Student: What surface does this minibinder cover on its target, tetrahydrodipicolinate N-succinyltransferase from Streptomycetaceae?

Target: MAEPVVIEDDAFIGARSMIYSGARVGEGALLGAGSLLTDTIPVIDAATGQELSRGMIPPWTVAVPAHRSRDFTGGTFGLPCMLVIKHLKKGERHDKAKLNDAVRAQPPARPTL

Starting binder: SRYEITAVLLDADDRVSVTIRLRDGREIQIVVEPNGRVRIFFSSGGRISRSIRELIAAARAAAERARRRR

Predicted starting complex, target first:
């Protein structure tokens, strides 16, 4: 039986995003442009580095596409993930401007990386 | 109507691509795999109503009709 795609109320899906069977976008979540969400994509909390889920974006969060380094016998490579960068208040209205503000407000990895 | 199916394309791998235009002019493409899984492509950004289940169901029905006609 094919797994459903679930996109809950008030979710904002950024342009050029792709969402596959088995994925779930929580109520009021805001996904950045170019998101890829499948049931195998890790969803990671930016503040702690903890994997929250695979394929499930928590409600009332801002998530953006990102990559996580993984080691293989042939080298270290970046693999796609979704990164939760901000928690919204339940019921907080959102739009493209709020997403842009959230991305800009994150501390840059540079120069400290 | 709340949406309109504007294209249905069956390919050689039995995938069916269903293009849907929403009332606000946005387009969504839903690709229905032979095994029933779907991939949903959003061309422009926007808030999604609770109608996504209805759109998926419409795409599945269109895919079934296309496969019967080949």
């Amino acid at each position: 039986m094919a797994e459903p795609v679930v996109i809950e109320d008030d979710a904002f899906i950024g342009a050029r995003s792709m969402i596959y069977s088995g994925a779930r976008v929580g109520e009021g979540a805001l996904l950045g442009a170019g998101s890829l969400l499948t049931d195998t994509i890790p969803v990671i909390d930016a503040a702690t580095g903890q994997e929250l889920s695979r394929g499930m974006i928590p409600p009332w969060t801002v998530a953006v596409p990102a990559h996580r380094s993984r080691d293989f016998t042939g080298g270290t490579f970046g693999l796609p993930c979704m990164l939760v960068i901000k928690h919204l208040k339940k019921g907080e209205r959102h739009d493209k401007a709020k997403l842009n503000d959230a991305v800009r407000a994150q501390p840059p990895a540079r120069p400290t990386l | 109507s709340r949406y309109e199916i504007t294209a249905v394309l069956l390919d050689a791998d039995d995938r069916v691509s269903v293009t849907i235009r929403l009332r606000d002019g946005r387009e969504i493409q839903i690709v229905v795999e032979p095994n029933g899984r779907v991939r949903i492509f959003f061309s422009s950004g926007g808030r999604i109503s609770r109608s996504i289940r209805e759109l998926i169901a419409a795409a599945r029905a269109a895919a079934e009709r296309a496969r019967r006609r080949r």

Tutor: It covers an exposed target strand, Arg16 to Tyr20, and a hydrophobic patch formed by the target's Val5, Ile7, Ile13 and Ile19. The binder's fourth strand pairs with that strand through backbone hydrogen bonds, while the following loop and helix help cover the patch. All structures and outcomes here come from computed models of the interface, not from measurement. Each mutant is built on the template, meaning the best design so far.

Student: What does p.Val38Leu + p.Phe42Thr do to the starting binder?

Tutor: It is predicted to bind more weakly. Leu38 gains contact with target Val5, but where Phe42 lies against the target's Ile7, Ile13 and Ile19, threonine reaches only Ile13. Its new hydrogen bonds to the target backbone may not repay the lost hydrophobic packing.

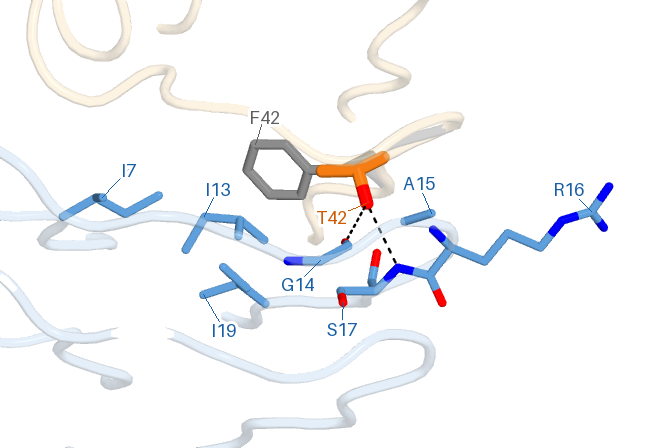
Binder change p.Phe42Thr beside target Ile7, Ile13 and Ile19, with the old side chain gray, the new one orange and target residues blue. Dashes in these pictures mark polar contacts in a single prediction; the text follows the consensus of the predictions, so the two can differ.

Student: And p.Arg47Glu + p.Arg50Met?

Tutor: The calculation strongly disfavors it. In the template, loop residue Arg47 rests against target Asp10, and helix residue Arg50 grazes target Asp9. Removing positive charges and adding a negative one could be costly beside these acids, but the mutant cannot be placed reliably.

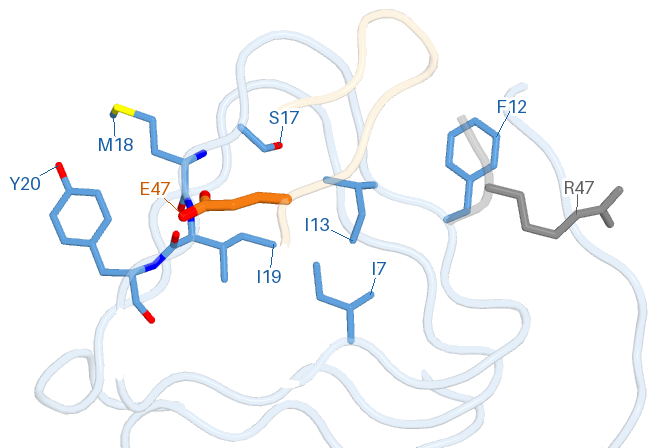
Binder change p.Arg47Glu, laid onto the template's pose, with target Phe12, Ile13 and Met18.

Student: What about p.Leu9Pro + p.Phe42Leu?

Tutor: Predicted binding is much weaker, with no dependable bound arrangement. Leucine may cover the target's isoleucines less fully than Phe42. Binder Leu9 makes no lasting target contact, but proline could disrupt the first strand, so either change might be responsible.

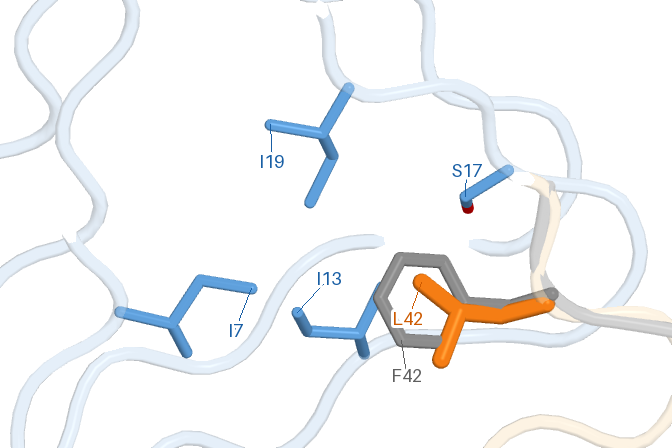
Binder change p.Phe42Leu with target Ile7, Ile13, Ser17 and Ile19.

Student: How does p.Arg39Leu + p.Ser44Asp fare?

Tutor: This mutant is predicted to bind more tightly and becomes the template. On the pairing strand, Arg39 touches target Tyr20, whereas Leu39 lies against both Tyr20 and Met18, a plausible home for a nonpolar side chain. Binder Glu33 and Arg37 also gain contact with that tyrosine, Glu33 with a hydrogen bond. In the loop, Asp44 only brushes target Ile13 and Ala15, as serine does. The contacts point toward Leu39, though its effect is not isolated.

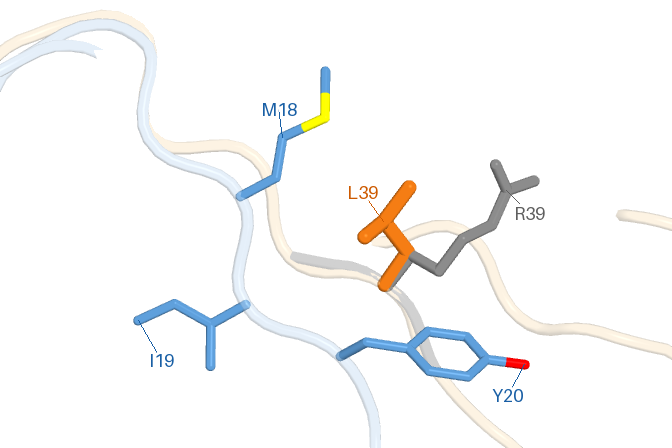
Binder change p.Arg39Leu with target Met18, Ile19 and Tyr20.

Student: What follows from p.Arg37Phe + p.Ile48Leu?

Tutor: The modelled interaction gets weaker. Phe37 keeps contact with target Tyr20 and Ser21 and adds Ala2, but cannot form arginine's salt bridge to target Glu3. In the loop, Leu48 retains target Ile7 while losing Ile13 and the backbone bond to Ala11. Both losses may matter.

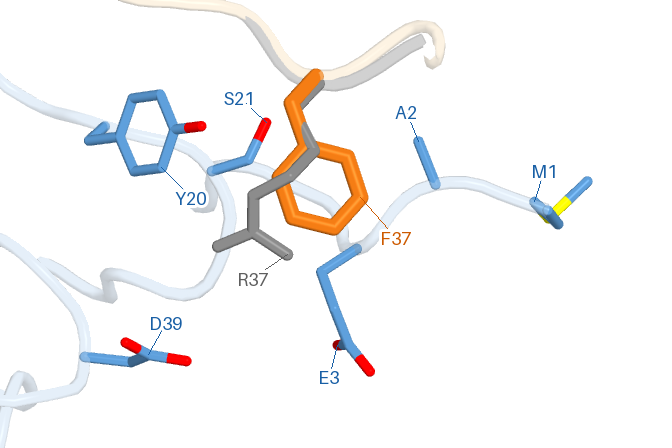
Binder change p.Arg37Phe with target Ala2, Glu3, Tyr20 and Ser21.

Student: And p.Leu39Phe + p.Ile56Lys?

Tutor: That is expected to hurt considerably. Phe39 still touches target Met18 and Tyr20, but binder Glu33 and Arg37 lose that tyrosine, perhaps crowded by the ring. On the helix, Ile56 skims target Val5; Lys56 hydrogen-bonds to its backbone, but brings charge near the hydrophobic patch.

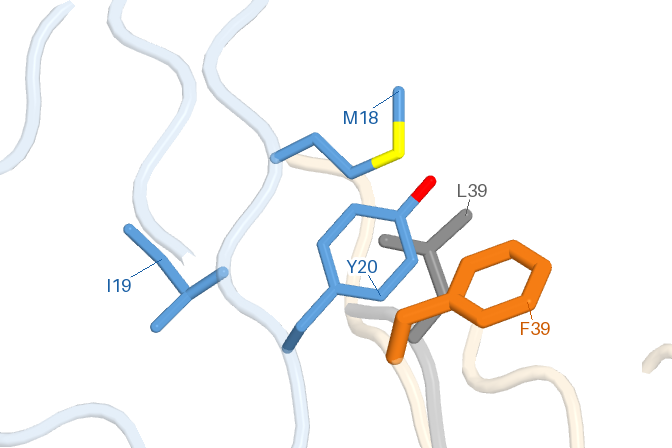
Binder change p.Leu39Phe with target Met18, Ile19 and Tyr20.

Student: What happens with p.Phe42Tyr + p.Arg47His?

Tutor: It is predicted to bind far more weakly. Tyr42 preserves phenylalanine's contacts, although burying a hydroxyl among isoleucines could be expensive. His47 touches target Phe12, giving up arginine's contact with target Asp10 and its hydrogen bond to the backbone of target His94.

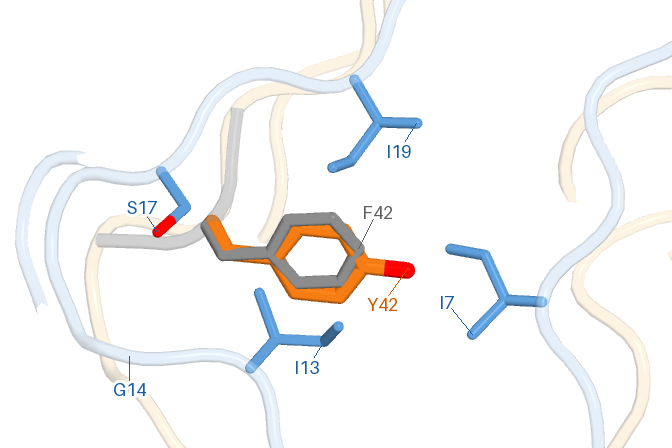
Binder change p.Phe42Tyr with target Ile7, Ile13 and Ile19.

Student: How about p.Ile40Thr + p.Arg50Gln?

Tutor: The modelled interaction weakens sharply. Thr40 keeps the strand pairing with target Ile19 and adds a hydrogen bond there, but loses isoleucine's packing against target Val5. Gln50 loses a marginal contact with target Asp9. Uncovering the valine is a plausible cost.

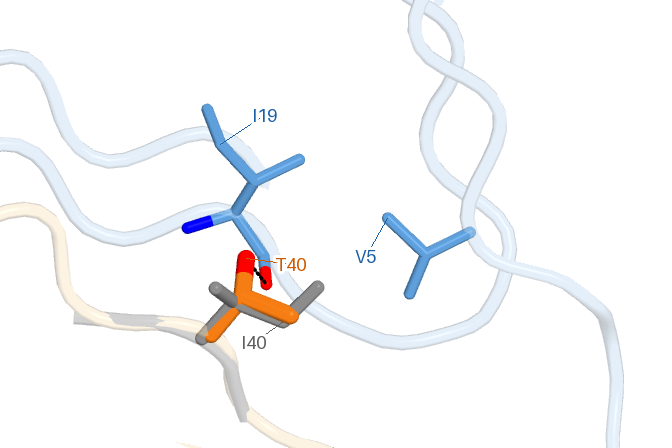
Binder change p.Ile40Thr with target Val5 and Ile19.

Student: What does p.Phe42His + p.Gly46Met do?

Tutor: It is heavily disfavored by the calculation, and its placement is uncertain. Histidine is more polar than the ring it replaces among the target's isoleucines. Binder Gly46 shares a backbone hydrogen bond with target Ile13, and adding a side chain might distort that loop.

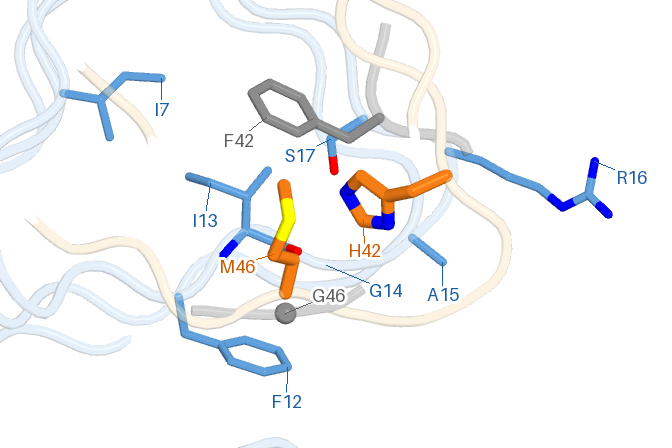
Binder changes p.Phe42His + p.Gly46Met with target Ile7, Phe12 and Ile13.

Student: And p.Phe42Tyr + p.Ile48Asp?

Tutor: Much weaker binding is predicted, with no trustworthy model of the complex. Binder Phe42 and Ile48 both cover target Ile7 and Ile13 in the template. A hydroxyl and a carboxylate would probably be poorly accommodated there, away from water.

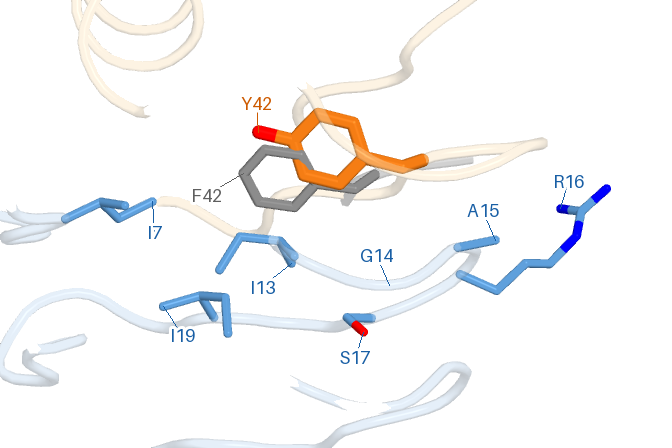
Binder change p.Phe42Tyr with target Ile7, Ile13, Ser17 and Ile19.

Student: What about p.Ile40Val + p.Ile48Arg?

Tutor: This pair is expected to hurt badly. Val40 keeps isoleucine's contacts with target Val5 and Ile19. Arg48 still touches target Ile7 and adds a backbone bond to Asp10, but loses Ile13. I suspect charge suits this hydrophobic spot poorly, though the smaller valine may contribute.

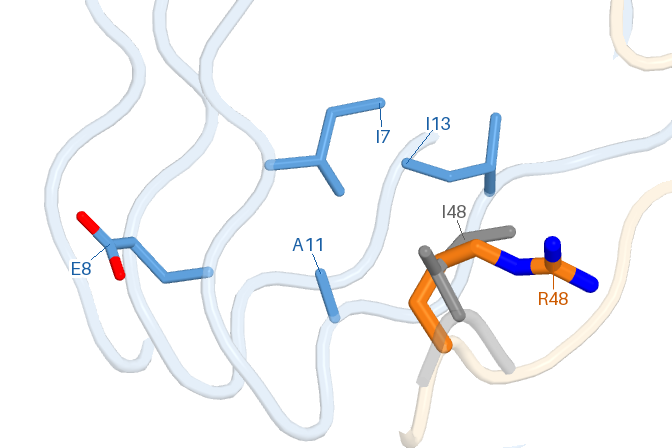
Binder change p.Ile48Arg with target Ile7, Glu8, Ala11 and Ile13.

Student: How does p.Phe41Met + p.Arg60Leu compare?

Tutor: Predicted binding is about the same, so the template stays. Met41 keeps target Met18 but loses the ring's contact with Arg16, and Leu60 drops a faint contact with target Ala2. Binder Ile52 also leaves target Ile7. Gains may compensate: binder Val38 meets target Val5, and binder Arg53 reaches target Ile7 and Glu8.

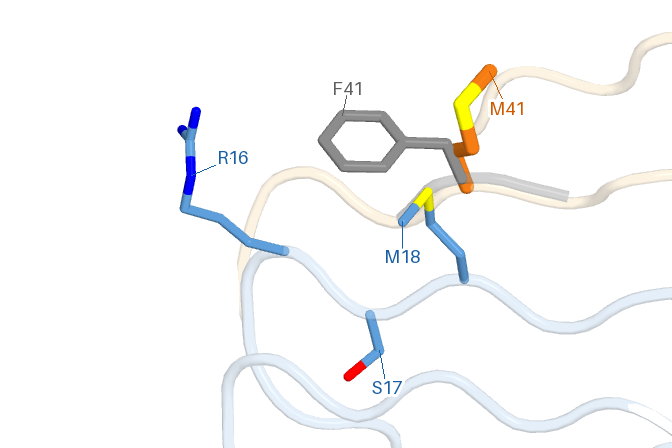
Binder change p.Phe41Met with target Arg16, Ser17 and Met18.

Student: And p.Glu33Asp + p.Arg37Tyr?

Tutor: The calculation disfavors it. On the third strand, Asp33 loses glutamate's hydrogen bond to target Tyr20, probably because it is shorter. Tyr37 lies against target Ala2, Tyr20 and Ser21, but forfeits the salt bridge to Glu3.

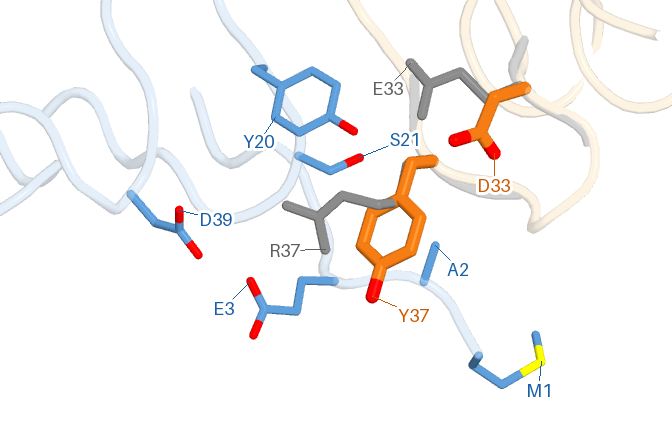
Binder changes p.Glu33Asp + p.Arg37Tyr with target Ala2, Glu3, Tyr20 and Ser21.

Student: What comes of p.Ile40Leu + p.Arg47Glu?

Tutor: The modelled interaction gets far weaker, and the binder sits differently. Residue 40 now pairs its backbone with target Val5 instead of Ile19, and residue 47 moves from target Asp10 and His94 to Met18. Repulsion between glutamate and the target's acidic loop might encourage the shift.

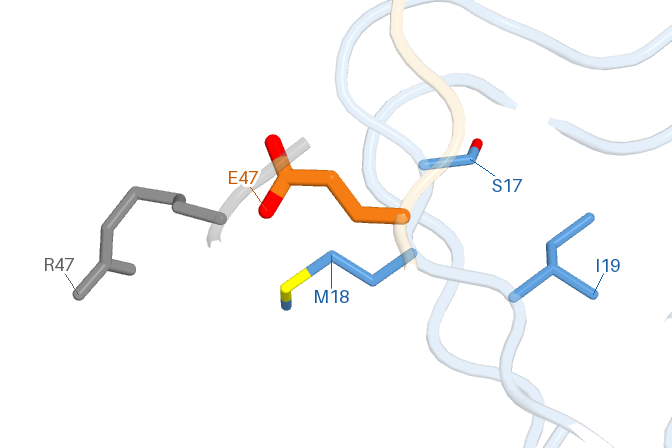
Binder change p.Arg47Glu, with the template laid onto the new pose, beside target Ser17, Met18 and Ile19.

Student: What about p.Glu33Gln + p.Arg47Lys?

Tutor: It is predicted to bind more weakly. Lys47 forms a salt bridge with target Asp10 and avoids arginine's closeness to target Arg93, but loses the bond to target His94. Gln33 scarcely reaches target Tyr20, losing glutamate's hydrogen bond. The new salt bridge apparently does not offset these losses.

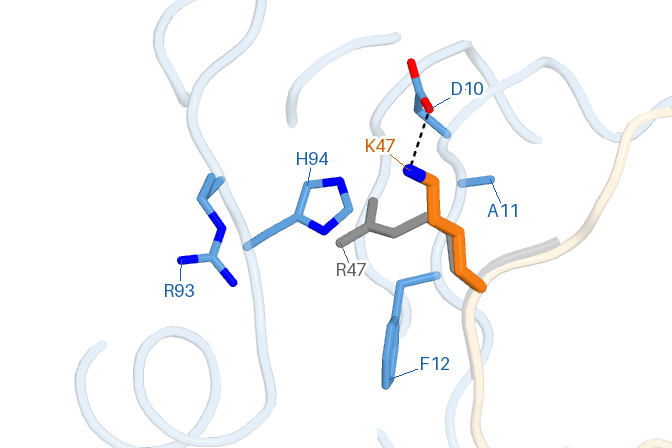
Binder change p.Arg47Lys with target Asp10, Arg93 and His94.

Student: And p.Arg15Asn + p.Ser51Leu?

Tutor: The calculation favors this mutant, which becomes the template. Neither binder position, 15 on the second strand or 51 on the helix, holds a consistent target contact before or after, so the contacts do not explain the gain.

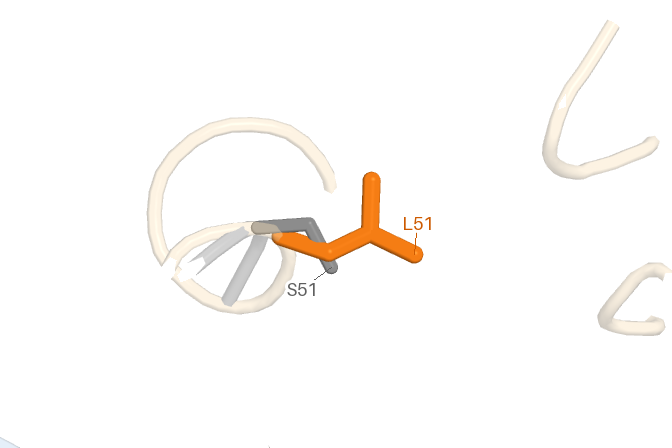
Binder change p.Ser51Leu, with no target residue close enough to draw.

Student: How does p.Phe41Trp + p.Phe42Ser do?

Tutor: Predicted binding falls steeply. Trp41 touches target Arg16 and Met18 just as phenylalanine does. Ser42, however, loses the packing against target Ile7, Ile13 and Ile19 and the backbone bond to Ser17. Binder Ile48 also loses its bond to target Ala11, and binder Arg50 its salt bridge to target Asp9, suggesting a wider disturbance.

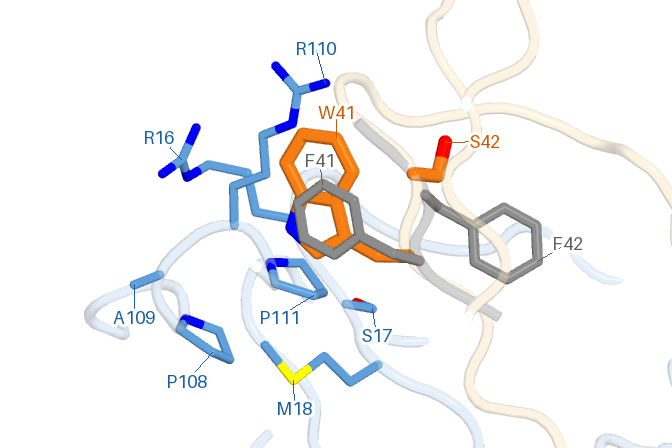
Binder changes p.Phe41Trp + p.Phe42Ser with target Arg16, Ser17 and Met18.

Student: What about p.Tyr3Phe + p.Ser43Glu?

Tutor: The modelled interaction is essentially unchanged, and the template is kept. Binder position 3 has no stable target contact either way. Ser43 skims target Ala15 and Arg16, whereas Glu43 makes a backbone bond with Arg16, perhaps offset by binder Leu39 losing target Met18.

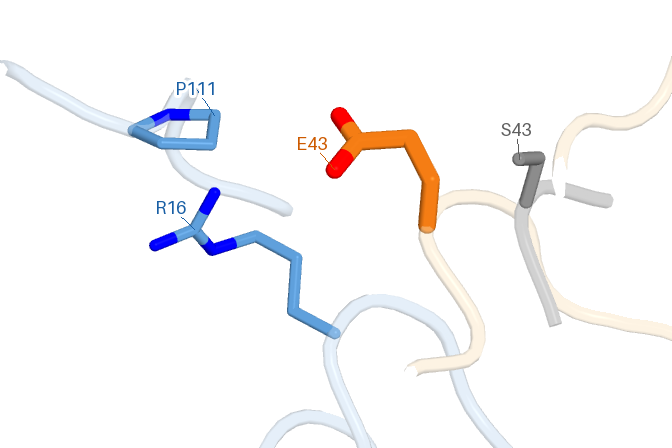
Binder change p.Ser43Glu with target Arg16 and Pro111.

Student: And p.Glu33Pro + p.Val38Ala?

Tutor: That is expected to hurt greatly. Pro33 abandons glutamate's hydrogen bond and packing with target Tyr20, and could distort its own strand. Ala38 stays paired with target Ser21 but loses a further hydrogen bond to it. A new salt bridge from binder Arg37 to target Asp39 seems insufficient compensation.

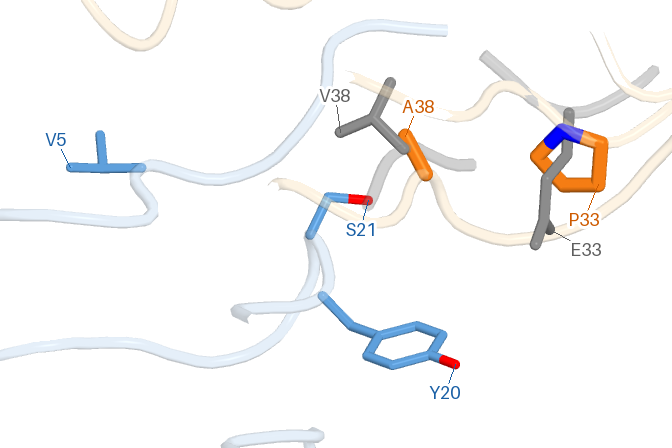
Binder changes p.Glu33Pro + p.Val38Ala with target Val5, Tyr20 and Ser21.

Student: Which design comes out best overall?

Tutor: The one carrying p.Arg15Asn + p.Arg39Leu + p.Ser44Asp + p.Ser51Leu. It is predicted to bind much more tightly than the start, and its interface is modelled with confidence.

Final binder: SRYEITAVLLDADDNVSVTIRLRDGREIQIVVEPNGRVLIFFSDGGRISRLIRELIAAARAAAERARRRR

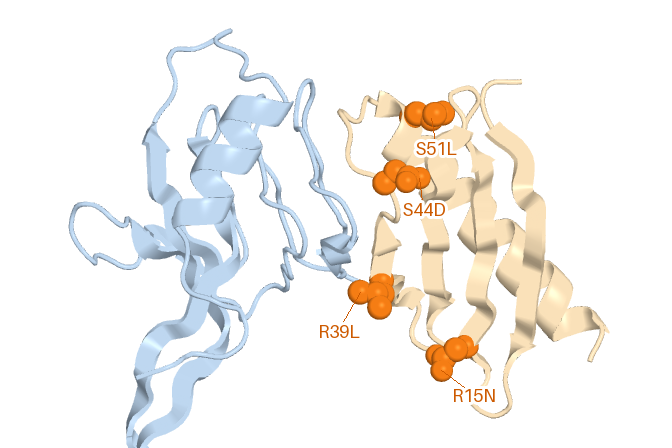
The whole final complex, with the target pale blue, the binder pale orange and side chains that differ from the start as orange spheres.

Student: So what does this target want from a binder?

Tutor: The predictions favor a strand whose backbone, at binder positions 38, 40 and 42, pairs along target Arg16 to Ser21, followed by a loop where Gly46 and Ile48 bond to target Ile13 and Ala11. They favor nonpolar side chains over the hydrophobic patch: binder Phe42 against the isoleucines, Ile40 against target Val5, and Ile48 and Ile52 against target Ile7.

On the strand's other face, they favor binder Leu39 over target Met18 and Tyr20, with phenylalanine or perhaps methionine at 41. At the edges, the preferred binder has Glu33 hydrogen-bonded to target Tyr20, Arg37 alongside it, and Arg47 and Arg50 near the target's acidic loop.

Because the changes come in pairs, individual lessons remain inferences. Still, the calculations argue against replacing binder Phe42, putting polar or charged groups at 40 or 48, placing an acid at 47 or an aromatic ring at 37 or 39, losing Glu33, and introducing proline into a strand.